Client: What surface of ribose 5-phosphate isomerase B does this minibinder cover?

Consultant: Its strands lie across a largely nonpolar patch on two target helices, with glutamates at the edge. Its fourth strand and second helix meet the target's N-terminal loop.

Client: Here is the target: MRLTELIRNTWSQIVRRIAIGCDHRGFALKQPIMPFLQTLGHSYQDFGSYDTVPVDYPDIARKVGEAVASGSCDCGILICSTGIGMCIAANKIKGVRAALCHNAFEAQRARSHNDANVLCLSGENTDAGSALEIVEPFLATDFEGGRHVQRVDKIRALETKID

And the starting binder: MSLKERLRKEDIIKDPELGLTIWRIPVKGKIIFIIKVPKGQKVYRIPKEDLEDVLDELLEEVEKMVAAN

Predicted starting complex, target first:
Amino acid sequence: MRLTELIRNTWSQIVRRIAIGCDHRGFALKQPIMPFLQTLGHSYQDFGSYDTVPVDYPDIARKVGEAVASGSCDCGILICSTGIGMCIAANKIKGVRAALCHNAFEAQRARSHNDANVLCLSGENTDAGSALEIVEPFLATDFEGGRHVQRVDKIRALETKID
Amino acid sequence: MSLKERLRKEDIIKDPELGLTIWRIPVKGKIIFIIKVPKGQKVYRIPKEDLEDVLDELLEEVEKMVAAN
């Protein structure tokens, strides 16, 4: 077997524009994810942080979430310590359905059943290998539609009933 | 330690003077190598059982990417 047989452009049939962001605790995990996205045929915009100096994760979540909600990006990836804060903050942005995923099954299901458009990861509890196994199916899975449409519509309706 | 041995063992190899970063990422039955230099990056998805068969070629590719930099 030759190395050239192992060079796969993993051409995704779904090409995405991805908003990616982290706080200082997610910074290290974000680094290998970005070139990985490009090898899948995606483009990305990095909304920070750009080093390990502490930042407030809601500020990053807002930037990524607004890019997704406006359609400037097709989906987002947010990374903080546990991923929980990013998920909470991103879900406050109208049009965002953020999912904190710990494995490939959750990532696939978040897309296929919930039409999640922002993936949240734990920078402290997810090694780089696990992160790639979560990211790839999240980006490769289509929303199934069907019976899930009405449930997603009910989620959207929650956004307009308050204020 | 040689680069060849480092590719077998180290999760991250950095050389700031060359702008080189290599991530070695074990993933279920494979190892993913992400090689980044200033001019670009390449990713290799290598089944664990095949790594020794292609390791010299991987080294040559890293050296080529660095030299083209």
């Amino acid at each position: 077997m030759r190395l050239t047989e192992l060079i796969r452009n993993t051409w995704s049939q779904i090409v995405r524009r991805i908003a990616i962001g982290c706080d200082h605790r997610g910074f290290a995990l974000k680094q290998p994810i970005m070139p990985f996205l490009q090898t899948l045929g995606h483009s990305y915009q990095d909304f920070g942080s750009y080093d390990t100096v502490p930042v407030d994760y809601p500020d990053i979540a807002r930037k990524v979430g607004e890019a997704v909600a406006s359609g400037s990006c097709d989906c987002g990836i947010l990374i903080c310590s546990t991923g929980i804060g990013m998920c909470i903050a991103a879900n406050k942005i109208k049009g965002v359905r953020a999912a904190l995923c710990h494995n490939a099954f959750e990532a696939q299901r978040a897309r296929s059943h919930n039409d999640a458009n922002v993936l949240c990861l734990s920078g402290e509890n997810t090694d780089a290998g696990s992160a790639l196994e979560i990211v790839e199916p999240f980006l490769a899975t289509d929303f199934e539609g069907g019976r899930h449409v009405q449930r997603v519509d009910k989620i959207r309706a929650l956004e307009t009933k308050i204020d | 330690m040689s680069l060849k041995e480092r590719l077998r063992k180290e999760d991250i190899i950095k050389d700031p003077e060359l702008g080189l970063t290599i991530w070695r990422i074990p993933v279920k039955g494979k190892i993913i190598f992400i090689i980044k230099v200033p001019k670009g990056q390449k990713v290799y998805r290598i089944p664990k059982e095949d790594l020794e068969d292609v390791l010299d070629e991987l080294l040559e590719e890293v050296e080529k990417m660095v030299a083209a930099n």

Consultant: All structures and effects on binding here come from computation, not experiment. Each candidate mutates the parent, the best binder so far, and is compared with it.

Client: What does K36->Q do in the third strand?

Consultant: The model finds it more likely to bind, so it becomes the parent. The lysine has no lasting partner, while glutamine brushes target P35 and Q38. A shorter, neutral side chain may suit this uncharged spot.

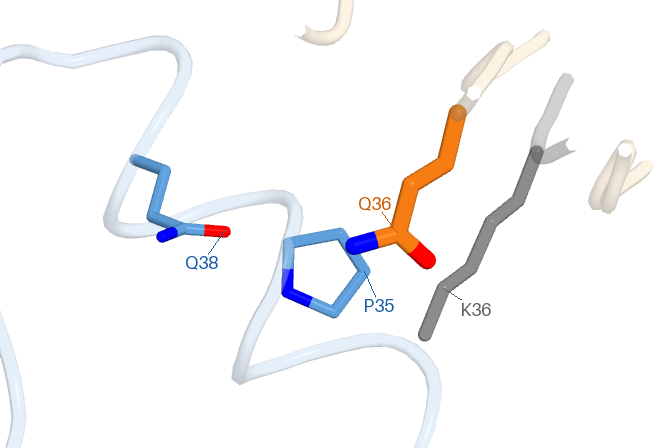
K36->Q beside target P35 and Q38, with the old side chain gray, the new one orange and target residues blue. In every panel, a dashed line is a polar contact in that particular model; only those that persist from model to model count as bonds in the text.

Client: And E57->D in the second helix?

Consultant: Predicted binding is about as likely, so the parent stays. Aspartate still meets target L3 but loses the hydrogen bond to its backbone and the contact with target R2, apparently at little cost.

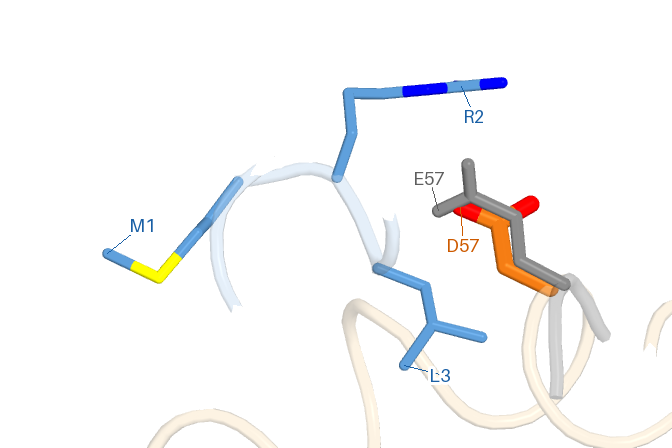
E57->D near target M1, R2 and L3.

Client: What about R45->E/L58->N, in the fourth strand and second helix?

Consultant: Binding becomes far less likely, and the model cannot place the binder reliably. In the parent, R45 pairs with target E136 and L58 rests on target L3. Charge repulsion and lost nonpolar contact could both contribute.

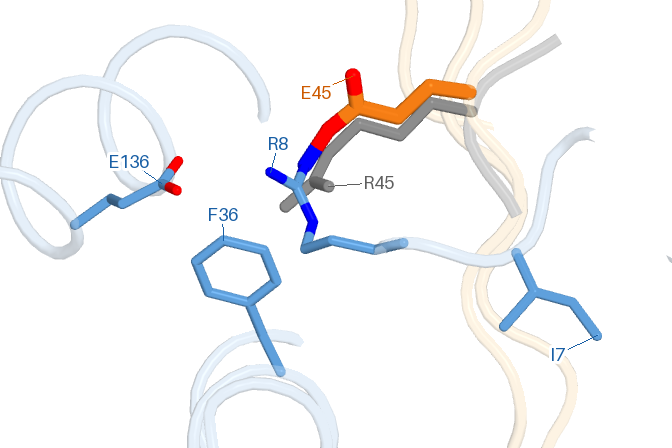
R45->E with target I7, R8, F36 and E136.

Client: How does V27->L/L58->H fare?

Consultant: It is less likely to bind, by the model. On the second strand, leucine keeps valine's contacts with target G129 and E133, but histidine loses target L3 and the binder shifts. That loss is a plausible cause, though neither mutation is isolated.

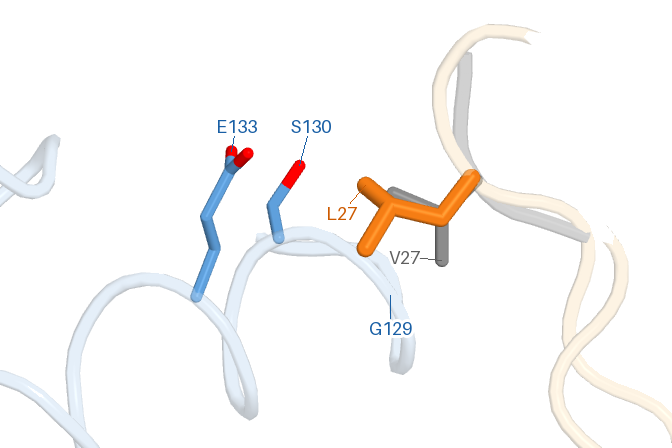
V27->L against target G129, S130 and E133.

Client: And D50->F in the second helix?

Consultant: The modelled chance of binding falls. Aspartate lies against target M1, whereas the phenylalanine candidate has no dependable placement. A large ring may suit this site less than a small acid.

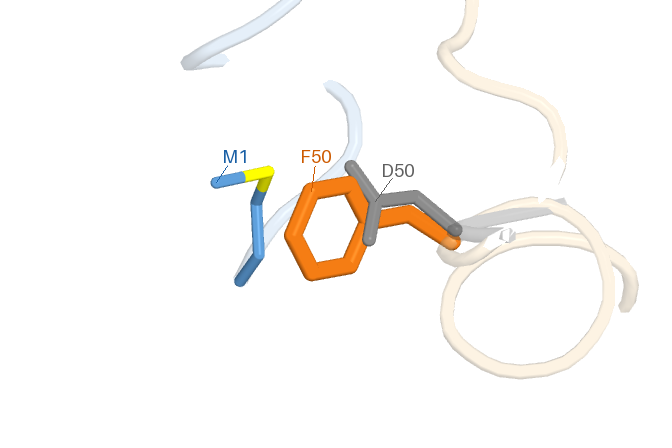
D50->F beside target M1.

Client: What happens with I34->F/E57->M?

Consultant: The model makes binding far less likely and settles on no clear arrangement. A ring on the third strand may crowd target P35 and F36, where isoleucine fits, and methionine cannot make glutamate's hydrogen bond to the target L3 backbone.

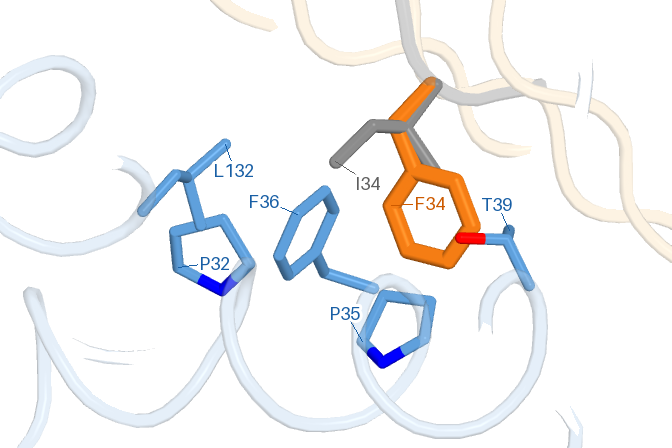
I34->F, overlaid on the parent's pose, among target P32, P35, F36 and L132.

Client: What about I25->L in the second strand?

Consultant: This candidate is predicted to be more likely to bind and becomes the parent. Isoleucine touches target A128, while leucine also reaches L132, suggesting that its branching fits the patch. Binder K30 also gains a salt bridge to target E133.

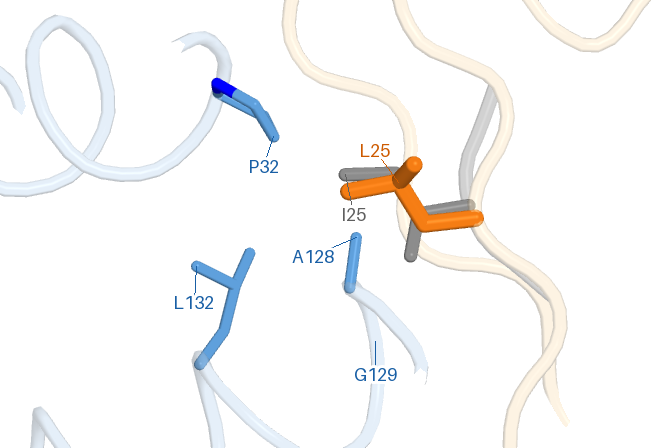
I25->L with target A128, G129 and L132.

Client: And Q41->Y/E57->K?

Consultant: Binding is far less likely in the model. On the fourth strand, tyrosine gains a hydrogen bond to the target Q38 backbone but leaves P35. Lysine loses glutamate's salt bridge to target R2 and hydrogen bond to target L3. Positive charge near that arginine may hurt, as may the bulky ring.

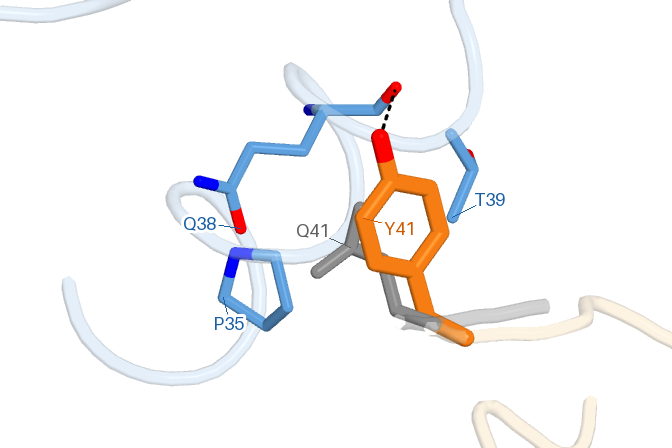
Q41->Y beside target P35, Q38 and T39.

Client: What does K42->R do in the fourth strand?

Consultant: It leaves the predicted chance of binding about level, and the parent stands. Both side chains are positive and only graze target T39.

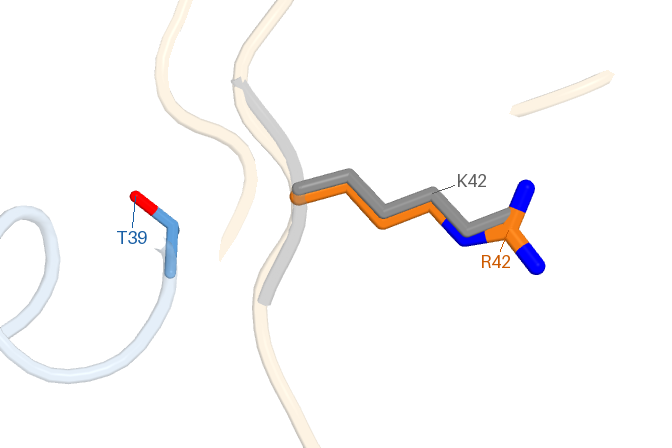
K42->R near target T39.

Client: How about K39->N/Q41->A?

Consultant: By the model, binding is more likely, and both mutations carry forward. Binder position 39, in a loop, has no stable contact either way. Alanine keeps target P35 while giving up Q38 and T39, so the contacts do not explain the gain.

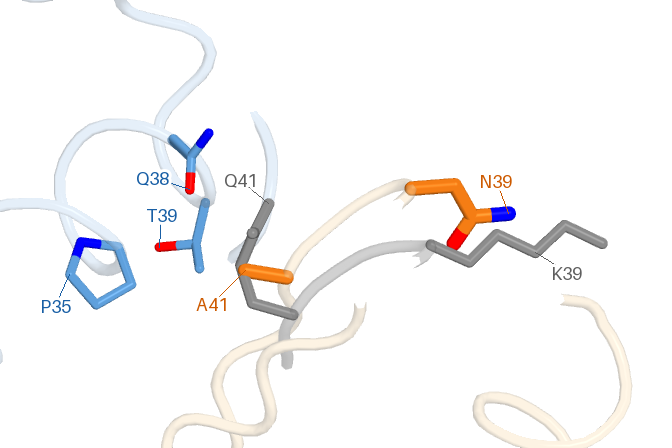
K39->N/Q41->A with target P35, Q38 and T39.

Client: And A41->Q/V43->M, both in the fourth strand?

Consultant: The model sees little difference, so neither is kept. Glutamine trades target P35 for Q38 and T39, and methionine covers target F36 and T39 as valine does.

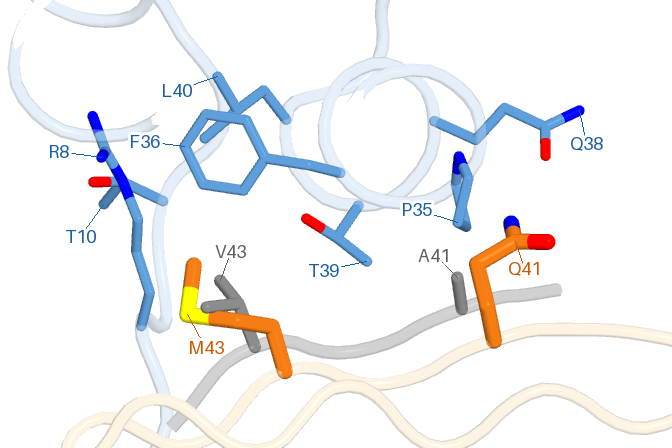
A41->Q/V43->M near target P35, F36, Q38 and T39.

Client: What comes of I34->V/V43->A?

Consultant: A candidate more likely to bind, by the model, and a new parent. Valine keeps target P35 and F36. Alanine retains target F36 and T39 and adds L6, including a hydrogen bond between backbones, while binder K42 and Y44 reach target E5. Smaller side chains may let the target loop approach, though the credit cannot be divided.

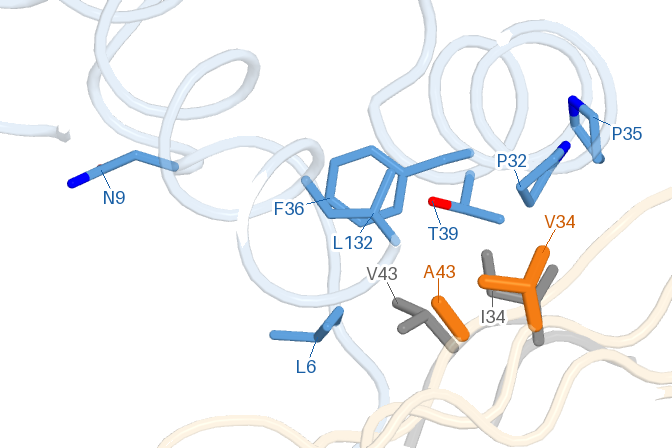
I34->V/V43->A among target L6, P35, F36 and T39.

Client: What about L25->A?

Consultant: Modelled binding is about equally likely, and leucine stays. Alanine holds target A128 but loses L132, so that contact seems dispensable in this parent and may not account for leucine's earlier gain.

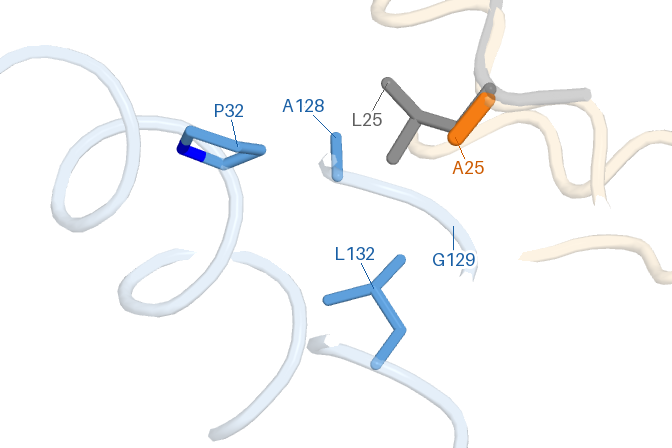
L25->A with target A128, G129 and L132.

Client: And A43->E?

Consultant: That makes binding less likely, by the model. Glutamate still meets target F36 and T39, but the backbone bond to target L6 disappears. Since the longer methionine is tolerated in an earlier pair, charge beside the target's phenylalanine may matter more than size.

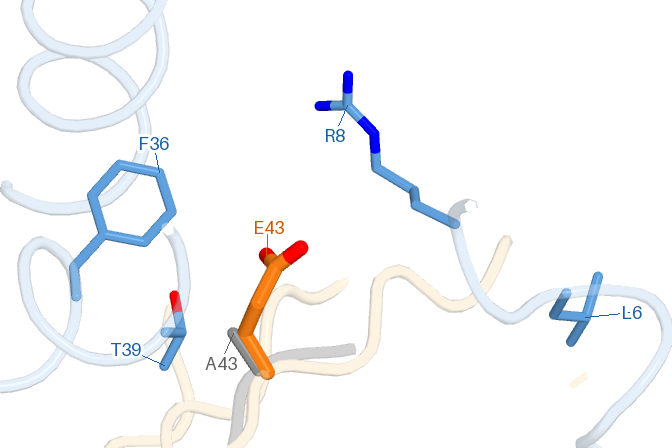
A43->E near target L6, R8, F36 and T39.

Client: How does L25->R/E61->P do?

Consultant: The predicted likelihood of binding drops sharply, with no trustworthy placement. Arginine brings charge to where leucine meets target A128 and L132. Binder E61 only skims target L3, but proline could disrupt the second helix. Either may be responsible.

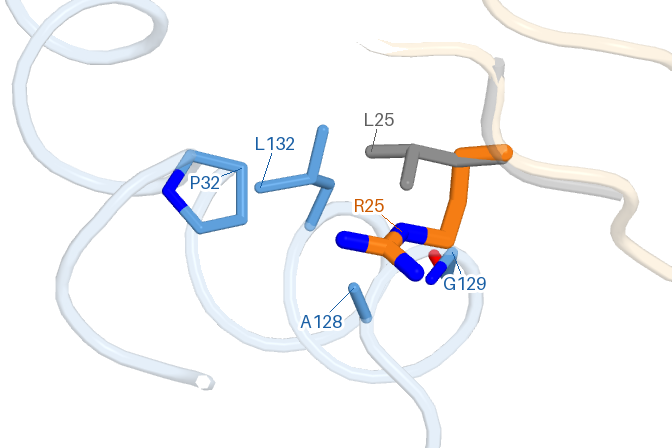
L25->R, overlaid on the parent's pose, beside target P32, A128 and L132.

Client: And R45->K/D50->E?

Consultant: The predicted chance of binding hardly moves, and the parent remains. Lysine keeps the salt bridge to target E136 but not E133, and the acid moves from target R2 to M1. Preserving both charges may be enough, even though binder A43 loses its backbone bond.

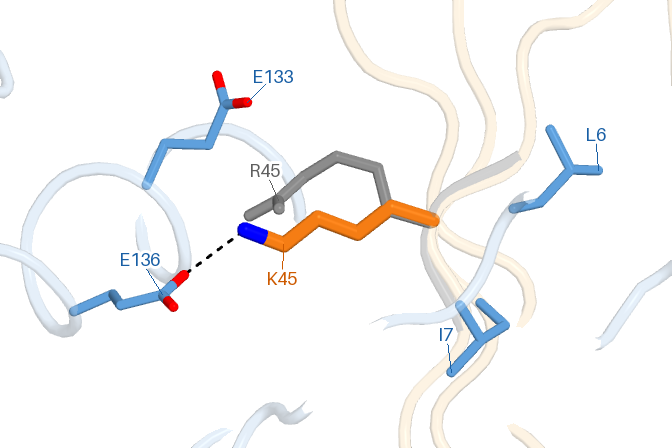
R45->K with target L6, I7, E133 and E136.

Client: What about W23->S/L25->Y in the second strand?

Consultant: This one is far less likely to bind, according to the model. Tryptophan spans target Q31, P32 and P35, and serine holds none of them. Tyrosine keeps target A128 and L132 and adds P32. Losing the broad tryptophan surface probably hurts, although tyrosine may share the blame.

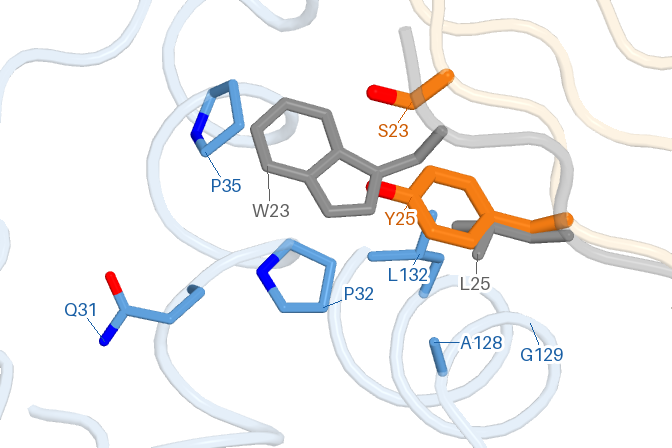
W23->S/L25->Y against target Q31, P32, P35, A128 and L132.

Client: What does K42->R do on the present parent?

Consultant: Binding is about as likely as before in the model, so lysine stays. Arginine leaves target E5 and grazes T39. Binder A43 again loses its bond to target L6, suggesting that bond is not essential.

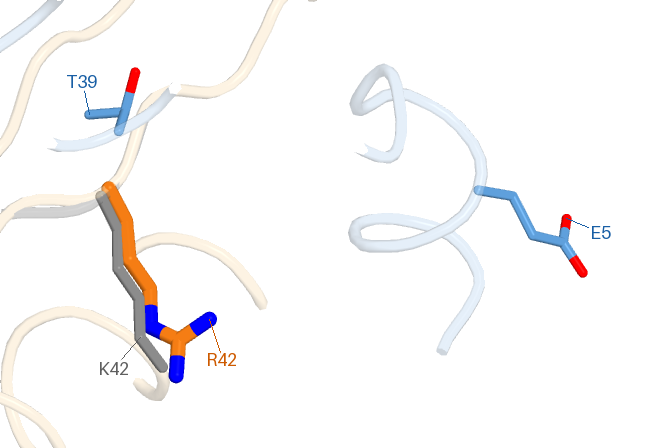
K42->R near target E5 and T39.

Client: Which design comes out best?

Consultant: The one carrying I25->L/I34->V/K36->Q/K39->N/Q41->A/V43->A, which the model finds far more likely to bind than the start. Its sequence is: MSLKERLRKEDIIKDPELGLTIWRLPVKGKIIFVIQVPNGAKAYRIPKEDLEDVLDELLEEVEKMVAAN

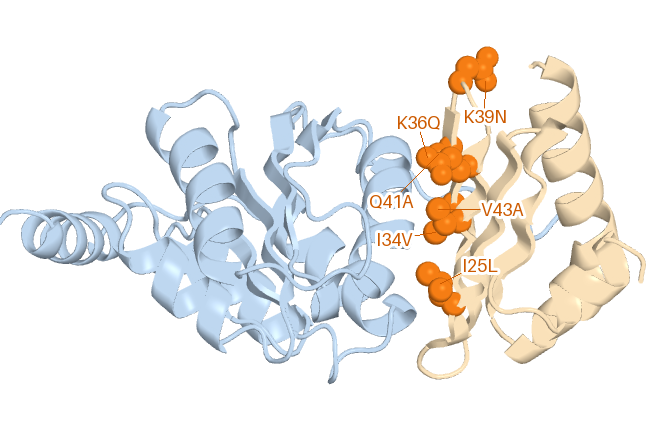
The final complex, with the target pale blue, the binder pale orange and side chains that differ from the start as orange spheres.

Client: So what does this target want from a binder?

Consultant: The predictions favor a nonpolar sheet face: broad W23 over target P32 and P35, with aliphatic residues at binder 25, 27, 32 and 34 covering the two helices. They favor neutral glutamine at binder 36 and small residues at 34, 41 and 43, though those three come from paired mutations. Binder Y44, I46 and L58 supply nonpolar contact around target L3.

At the edges, they favor positive binder residues at 30 and 45 facing target E133 and E136, and acids at binder 50, 53 and 57 near target R2 and its neighbors. They disfavor phenylalanine at binder 50 and glutamate at 43. With less certainty, because the mutations come in pairs, they also argue against reversing charge at 45 or 57, rings at 34 or 41, arginine or tyrosine at 25, polar replacements at 23 or 58, and proline in the second helix.